MtrA is a bacterial DNA-binding response regulator. The site considered here spans helices and a loop, where acidic side chains lie beside hydrophobic ones.

Target sequence: MAKKRIFVADDQEEVLSLLKDFLTGEGFEVMVSKESKNVLRLIRSFKPNLILLDLLMPDLGGFDVCEILNNEPQTRGIPIIVISGLSAPEDIKKSYRLGVVDYLVKPFSLPDMLAKINKAICNKETPF

Starting minibinder, 63 residues: MERYYTFRVRLLLPDRPRDLRLRFPGRGPEEAFRRIVRLLFEYGFDFRISPADGSALREARPQ

Here is the predicted structure of the unmutated complex.
């Protein structure tokens, strides 16, 4: 069976290293990006089954990335889970209005993250 | 000048342990070690850590 693909965008290299190794060990194929400027291009070529996205990346901004991904035919079906240090209710609400399927406030539990990832991927495969 | 150092990390998660190999930058292995420990401590992990190349570093736990 083909491994599910997870794309992770975060400007903290340490978080990327942790998540890449953890999720690879859980059986996923993982691509990471430290810079927001490459995120859209990499997502289009990698074609992930799920995106973990940090809202606080410089340049394009995480909310703009969510909006673009959810408006493009090639990517709008890919579940997005936000991982962020932002915990204000307004930021969380804005993420969901932009089509994000779940939200993890840093620092977050790795088992909780894994459960949310599996739920999001399962829901897409059974969309009824 | 920064180089990458690899550490073996065992995360003691509630369901089962996870064995990871983390590469972090530093001007020496001690700086890279401190960066890994800081991340793992910030996330509240119970963990054991050792250098991947057999260097003698001490086991660290949060708190």
């Amino acid at each position: 069976m083909a491994k599910k693909r997870i794309f992770v965008a975060d400007d903290q290299e340490e978080v990327l290293s942790l998540l890449k190794d953890f999720l690879t060990g859980e059986g996923f194929e993982v691509m990471v990006s430290k810079e927001s400027k490459n995120v859209l291009r990499l997502i289009r070529s990698f074609k992930p089954n799920l995106i973990l996205l940090d809202l606080l990346m410089p340049d394009l901004g995480g909310f703009d990335v969510c909006e673009i991904l959810n408006n493009e035919p090639q990517t709008r079906g890919i579940p997005i889970i936000v991982i962020s240090g932002l915990s204000a209710p307004e930021d969380i609400k804005k993420s969901y209005r932009l089509g994000v399927v779940d939200y993890l406030v840093k620092p977050f539990s790795l088992p909780d993250m894994l459960a949310k990832i599996n739920k999001a991927i399962c829901n897409k495969e059974t969309p009824f | 000048m920064e180089r990458y150092y690899t550490f073996r990390v065992r995360l003691l998660l509630p369901d089962r342990p996870r064995d990871l190999r983390l590469r972090f930058p530093g001007r020496g292995p001690e700086e890279a070690f401190r960066r890994i420990v800081r991340l793992l401590f910030e996330y509240g992990f119970d963990f054991r850590i050792s250098p991947a190349d057999g260097s003698a570093l001490r086991e660290a736990r949060p708190q």

All structures and binding effects described here were computed, and none was measured in a laboratory.

In the starting model, the binder's second strand ran along a target helix, making backbone hydrogen bonds to its Ser17 and Asp21. Each step applied swaps to the working design, the best binder up to that point.

## Step 1: positions 4 and 20

Binder Tyr4 was swapped to Glu and Leu20 to Tyr. In silico, affinity declined relative to the starting design. Tyr4, on the first strand, had hydrogen-bonded to target Glu13, while Leu20, on the second, had rested against target Asp21 and Phe22. The variant could not be placed reliably, but repulsion between the two glutamates was a plausible cause.

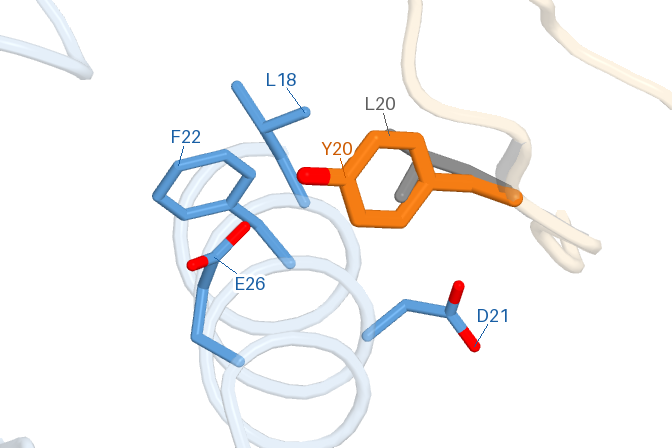
Leu20 to Tyr, overlaid on the earlier pose, with the old side chain gray, the new one orange, and target Leu18, Asp21, Phe22 and Glu26 blue. These views use one predicted model apiece and draw its polar contacts as dashes; a bond that most other predictions lack is treated as absent in the text.

## Step 2: positions 38 and 43

With Arg38 to Lys and Tyr43 to Asp, both in its first helix, the binder was predicted to bind less strongly. Arg38 had made no lasting contact, whereas Tyr43 had lain against target Pro107 and Phe108. No dependable complex emerged, though a short, charged aspartate would probably cover those nonpolar rings poorly.

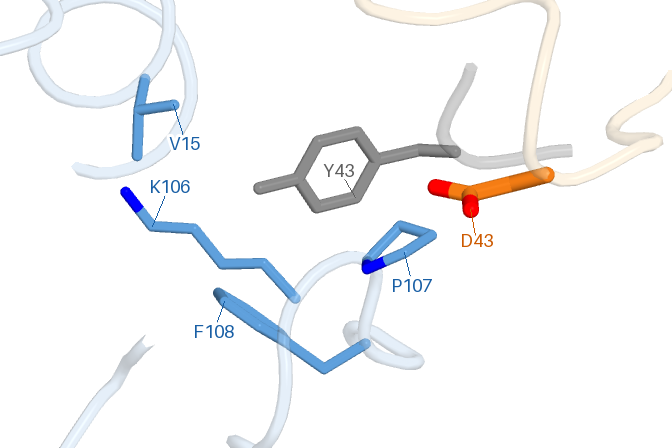
Tyr43 to Asp, overlaid on the earlier pose, near target Val15, Lys106, Pro107 and Phe108.

## Step 3: positions 22 and 35

The mutant carrying Leu22 to Val and Arg35 to Lys was expected to bind less avidly than the working design. Binder Leu22 had reached from the second strand to target Leu18, and helical Arg35 had only grazed target Glu14. Valine may have been too short to preserve the leucine contact, although the variant's placement was uncertain.

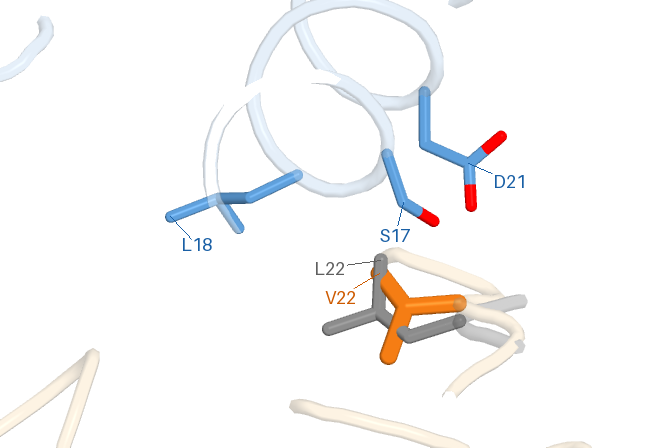
Leu22 to Val, near target Ser17, Leu18 and Asp21.

## Step 4: positions 13 and 23

Following Leu13 to Tyr and Arg23 to Asn, computed affinity turned out lower. The binder's loop residue Leu13 had touched target Pro111, and Arg23 had made a backbone hydrogen bond to target Ser17. Such bonds can often survive a side-chain swap, so the bulkier tyrosine was a reasonable suspect, but there was no trustworthy structure to check.

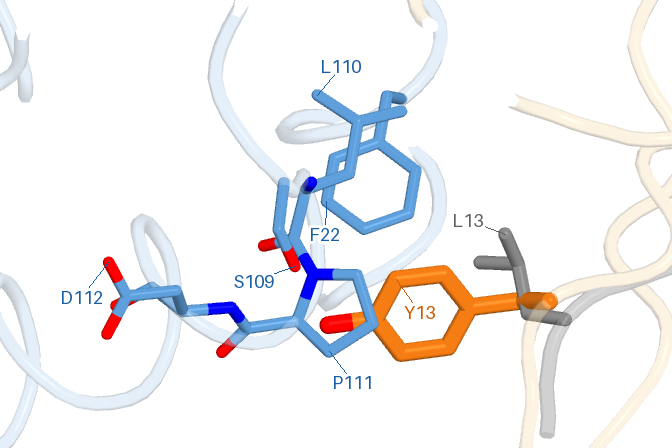
Leu13 to Tyr, overlaid on the earlier pose, near target Phe22, Leu110 and Pro111.

## Step 5: positions 4 and 39

With Tyr4 to Arg and Leu39 to Phe, modelled binding strength seemed far higher than for the working design. Arg4 formed a salt bridge with target Glu13 in place of tyrosine's hydrogen bond, a charge match consistent with glutamate's poor showing in step 1.

On the binder's helix, Phe39 kept leucine's contacts with target Glu14 and Leu18 and also reached Val15, while binder Phe45 gained contact with target Leu18. Charge pairing and fuller packing may both have helped, and both swaps were carried forward.

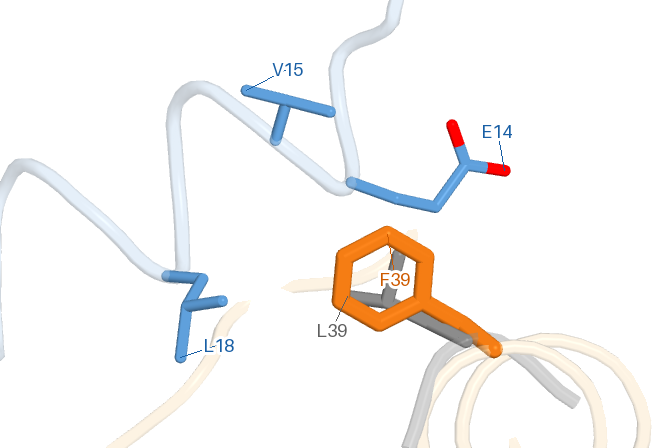
Leu39 to Phe, near target Glu14, Val15 and Leu18.

## Step 6: positions 25 and 49

Taken together, Pro25 to Arg and Ile49 to Val appeared to favor binding in the prediction. Pro25, on the binder's second strand, had simply leaned on target Glu13, whereas arginine gave that carboxylate another salt bridge. Position 49, on the third strand, had no stable contact before or after, making the new charge pair the likelier explanation. Both swaps joined the working design.

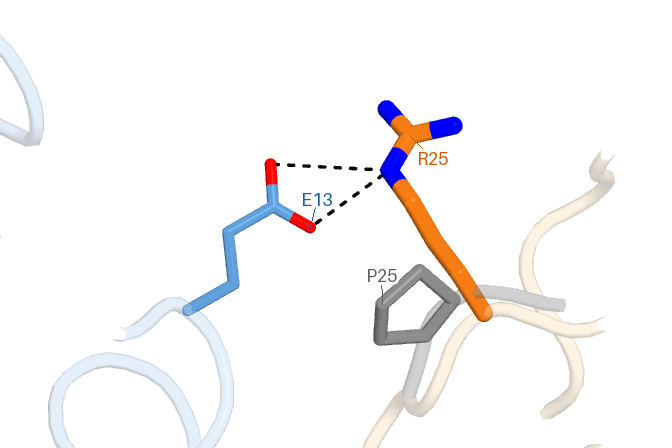
Pro25 to Arg, near target Glu13.

## Step 7: positions 16 and 22

Arg16 was swapped to Pro and Leu22 to Ile. In silico, affinity fell far below that of the working design, and no clear binding mode remained. Proline could not replace the salt bridge from the binder's loop residue Arg16 to target Glu26. Isoleucine, which branches near the backbone as valine does, may also have fitted poorly against target Leu18.

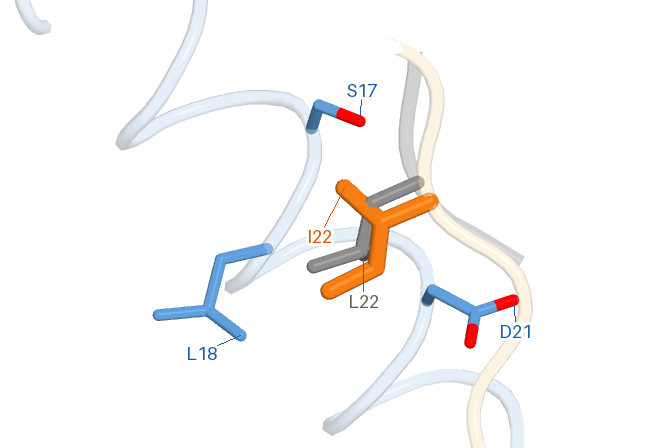
Leu22 to Ile, near target Ser17, Leu18 and Asp21.

## Step 8: positions 13 and 45

Edited by Leu13 to Phe and Phe45 to His, both in loops, the binder was predicted to bind less strongly. Leu13 by now touched target Phe22 and Leu110. Phenylalanine kept both and added Pro111, but binder Pro14 lost its own contact with that proline. His45 retained target Leu110 and lost Leu18, suggesting that a smaller, more polar ring bridged the two leucines poorly.

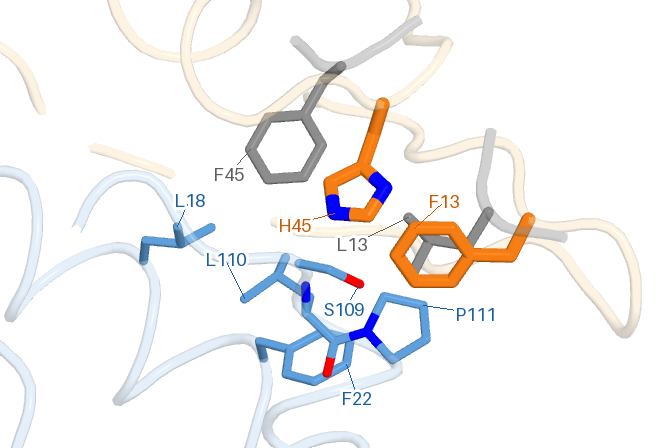
Leu13 to Phe and Phe45 to His, near target Leu18, Phe22, Leu110 and Pro111.

## Step 9: positions 16 and 20

The mutant with Arg16 to His and Leu20 to Trp was expected to bind far less avidly than the working design. Histidine, shorter and mostly uncharged, was unlikely to sustain the salt bridge to target Glu26, and tryptophan may have crowded target Asp21 and Phe22. Both ideas remained inferences, since the complex could not be modelled convincingly.

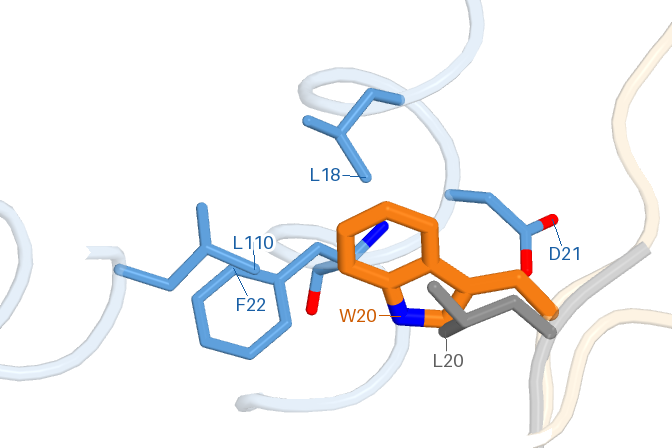
Leu20 to Trp, overlaid on the earlier pose, near target Leu18, Asp21, Phe22 and Leu110.

## Step 10: positions 25 and 45

After Arg25 to Lys and Phe45 to Lys, computed affinity came out lower. Lys25 preserved the salt bridge to target Glu13, but Lys45 lost target Leu18 and only brushed Phe108, Ser109 and Leu110. Contact with target Pro111 also passed from binder Pro14 to Leu13. The lost hydrophobic packing at position 45 was the likeliest cost.

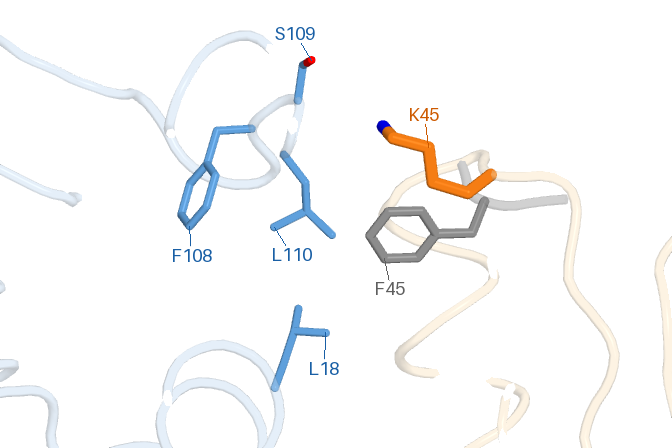
Phe45 to Lys, near target Leu18, Phe108, Ser109 and Leu110.

## Step 11: positions 18 and 20

With Arg18 to Tyr and Leu20 to Lys, modelled binding strength seemed far lower than for the working design. On the binder's second strand, Arg18 had both lain against target Phe22 and paired with Glu26. Tyrosine lacked the charge for that pairing, and Lys20 put a charge where leucine had met target Phe22. The variant found no reliable position, leaving the cause unresolved.

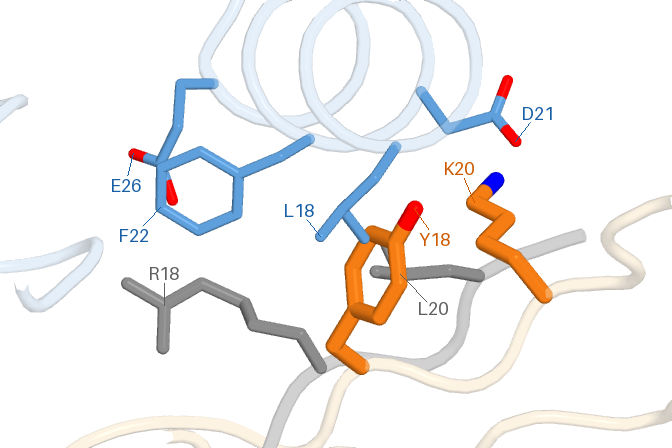
Arg18 to Tyr and Leu20 to Lys, near target Leu18, Asp21, Phe22 and Glu26.

## Step 12: positions 39 and 42

As a pair, Phe39 to His and Glu42 to Tyr appeared to disfavor predicted binding strongly. In the binder's helix, Phe39 had covered target Glu14, Val15 and Leu18, while Glu42 had scarcely reached Pro107. The new geometry was uncertain, but polar histidine probably suited the valine and leucine less well than either hydrophobic predecessor.

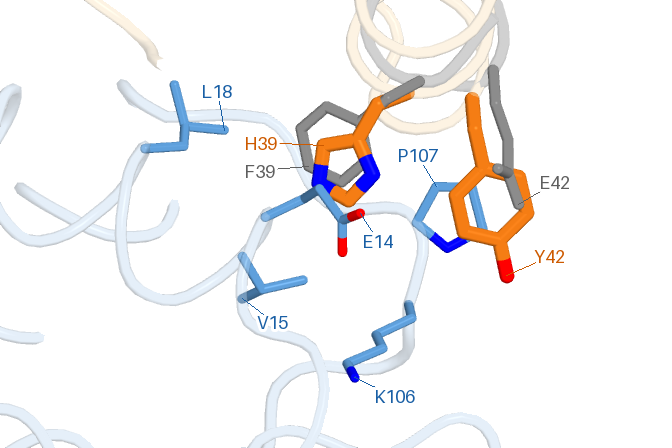
Phe39 to His and Glu42 to Tyr, near target Glu14, Val15, Leu18 and Pro107.

## Step 13: positions 43 and 45

Tyr43 was swapped to Ala and Phe45 to Gln. In silico, affinity declined steeply relative to the working design. The binder's two rings had covered target Pro107, Phe108, Leu18 and Leu110. A methyl group and a polar amide presumably left much of that surface bare, and no credible bound arrangement was found.

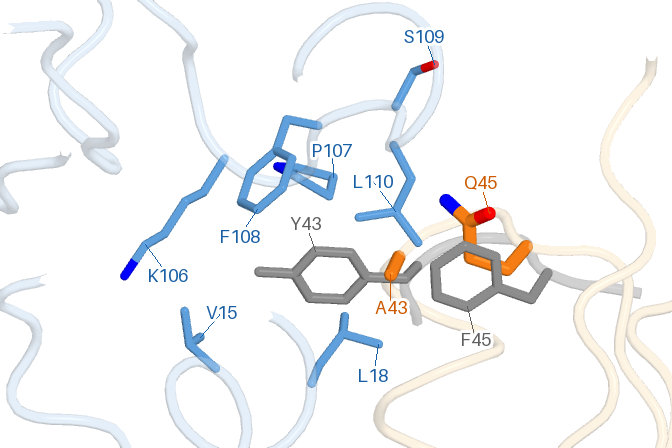
Tyr43 to Ala and Phe45 to Gln, near target Leu18, Pro107, Phe108 and Leu110.

## Step 14: positions 19 and 52

Given Asp19 to Asn and Ala52 to Pro, the binder was predicted to bind more strongly. The contacts did not explain why: on the second strand, either residue at position 19 only skimmed target Asp21, and loop position 52 made no persistent contact. Asparagine may have relieved charge repulsion, or proline may have stiffened the loop. Both swaps were kept.

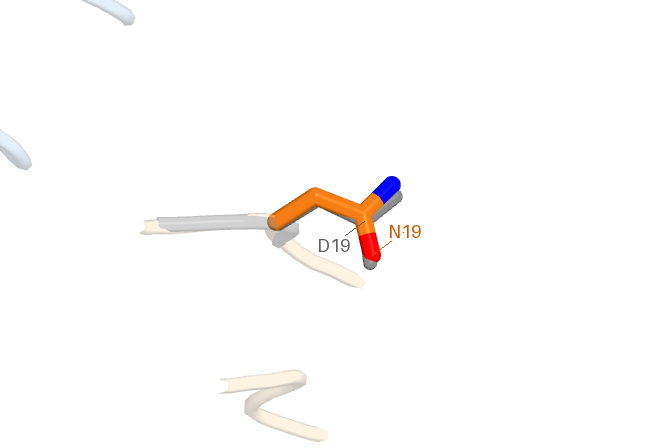
Asp19 to Asn, with no target residue close enough to be drawn.

## Step 15: positions 13 and 55

The mutant with Leu13 to Phe and Ser55 to Arg was expected to bind far less avidly than the working design. Binder Leu13 had rested on target Phe22, but phenylalanine met Leu110 and Pro111 instead. Loop position 55 had no steady partner either way. Since step 8 had fared worse even with the Phe22 contact intact, a ring may simply have been too bulky here, though no variant tested it alone.

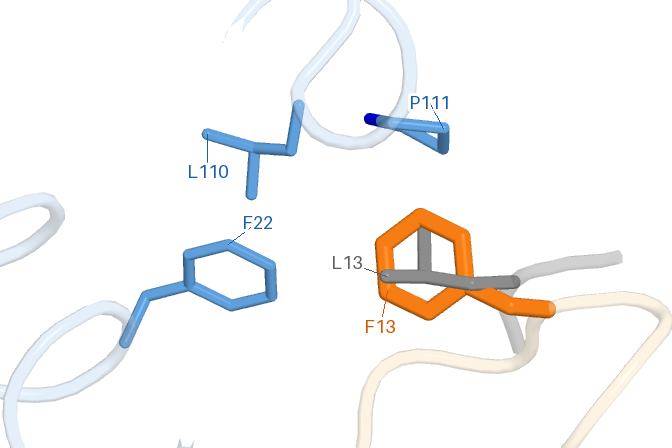
Leu13 to Phe, near target Phe22, Leu110 and Pro111.

## Step 16: positions 45 and 51

Following Phe45 to Leu and Pro51 to Ser, computed affinity turned out lower. Binder Leu45 held target Leu110 but lost Leu18, as histidine had, suggesting that reach mattered as well as hydrophobicity. Loop position 51 made no lasting contact, although losing proline could have loosened the backbone.

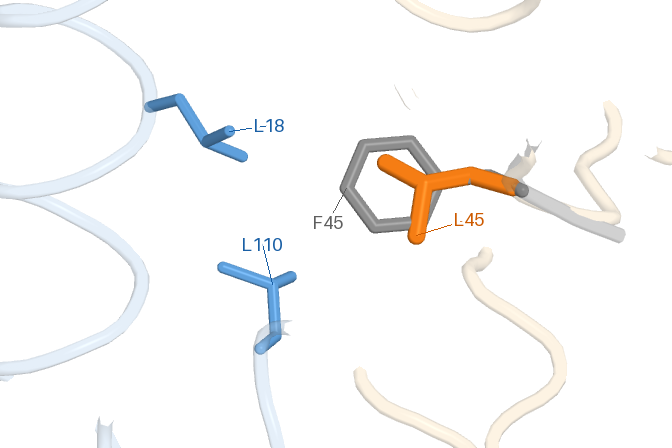
Phe45 to Leu, near target Leu18 and Leu110.

## The resulting design

The best design came from step 14 and was predicted to bind far better than the start, with a confidently modelled interface. It carried Tyr4 to Arg, Asp19 to Asn, Pro25 to Arg, Leu39 to Phe, Ile49 to Val and Ala52 to Pro.

Final sequence: MERRYTFRVRLLLPDRPRNLRLRFRGRGPEEAFRRIVRFLFEYGFDFRVSPPDGSALREARPQ

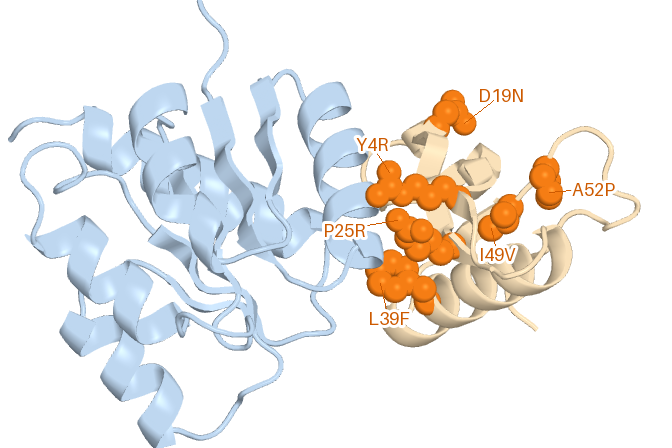
The whole final complex, with the target pale blue, the binder pale orange and the side chains that differ from the start as orange spheres.

## What MtrA wanted from a binder

The predictions favored positive charges facing the site's glutamates: binder Arg4 and Arg25 at target Glu13, and binder Arg16 and Arg18 at target Glu26. Between them, binder positions 21 and 23 held the strand through backbone hydrogen bonds to target Asp21 and Ser17.

For packing, they favored aromatic rings at three binder positions: Phe39 against target Val15 and Leu18, Tyr43 against target Pro107 and Phe108, and Phe45 across target Leu18 and Leu110. Leucine remained the preferred residue at binder positions 13, 20 and 22.

Because the swaps came in pairs, each single-position lesson is an inference. With that limit, the predictions favored avoiding acid near target Glu13, loss of arginine at binder position 16 or 18, rings at 13 or 20, branching near the backbone at 22, and smaller or more polar replacements for the rings at 39, 43 and 45.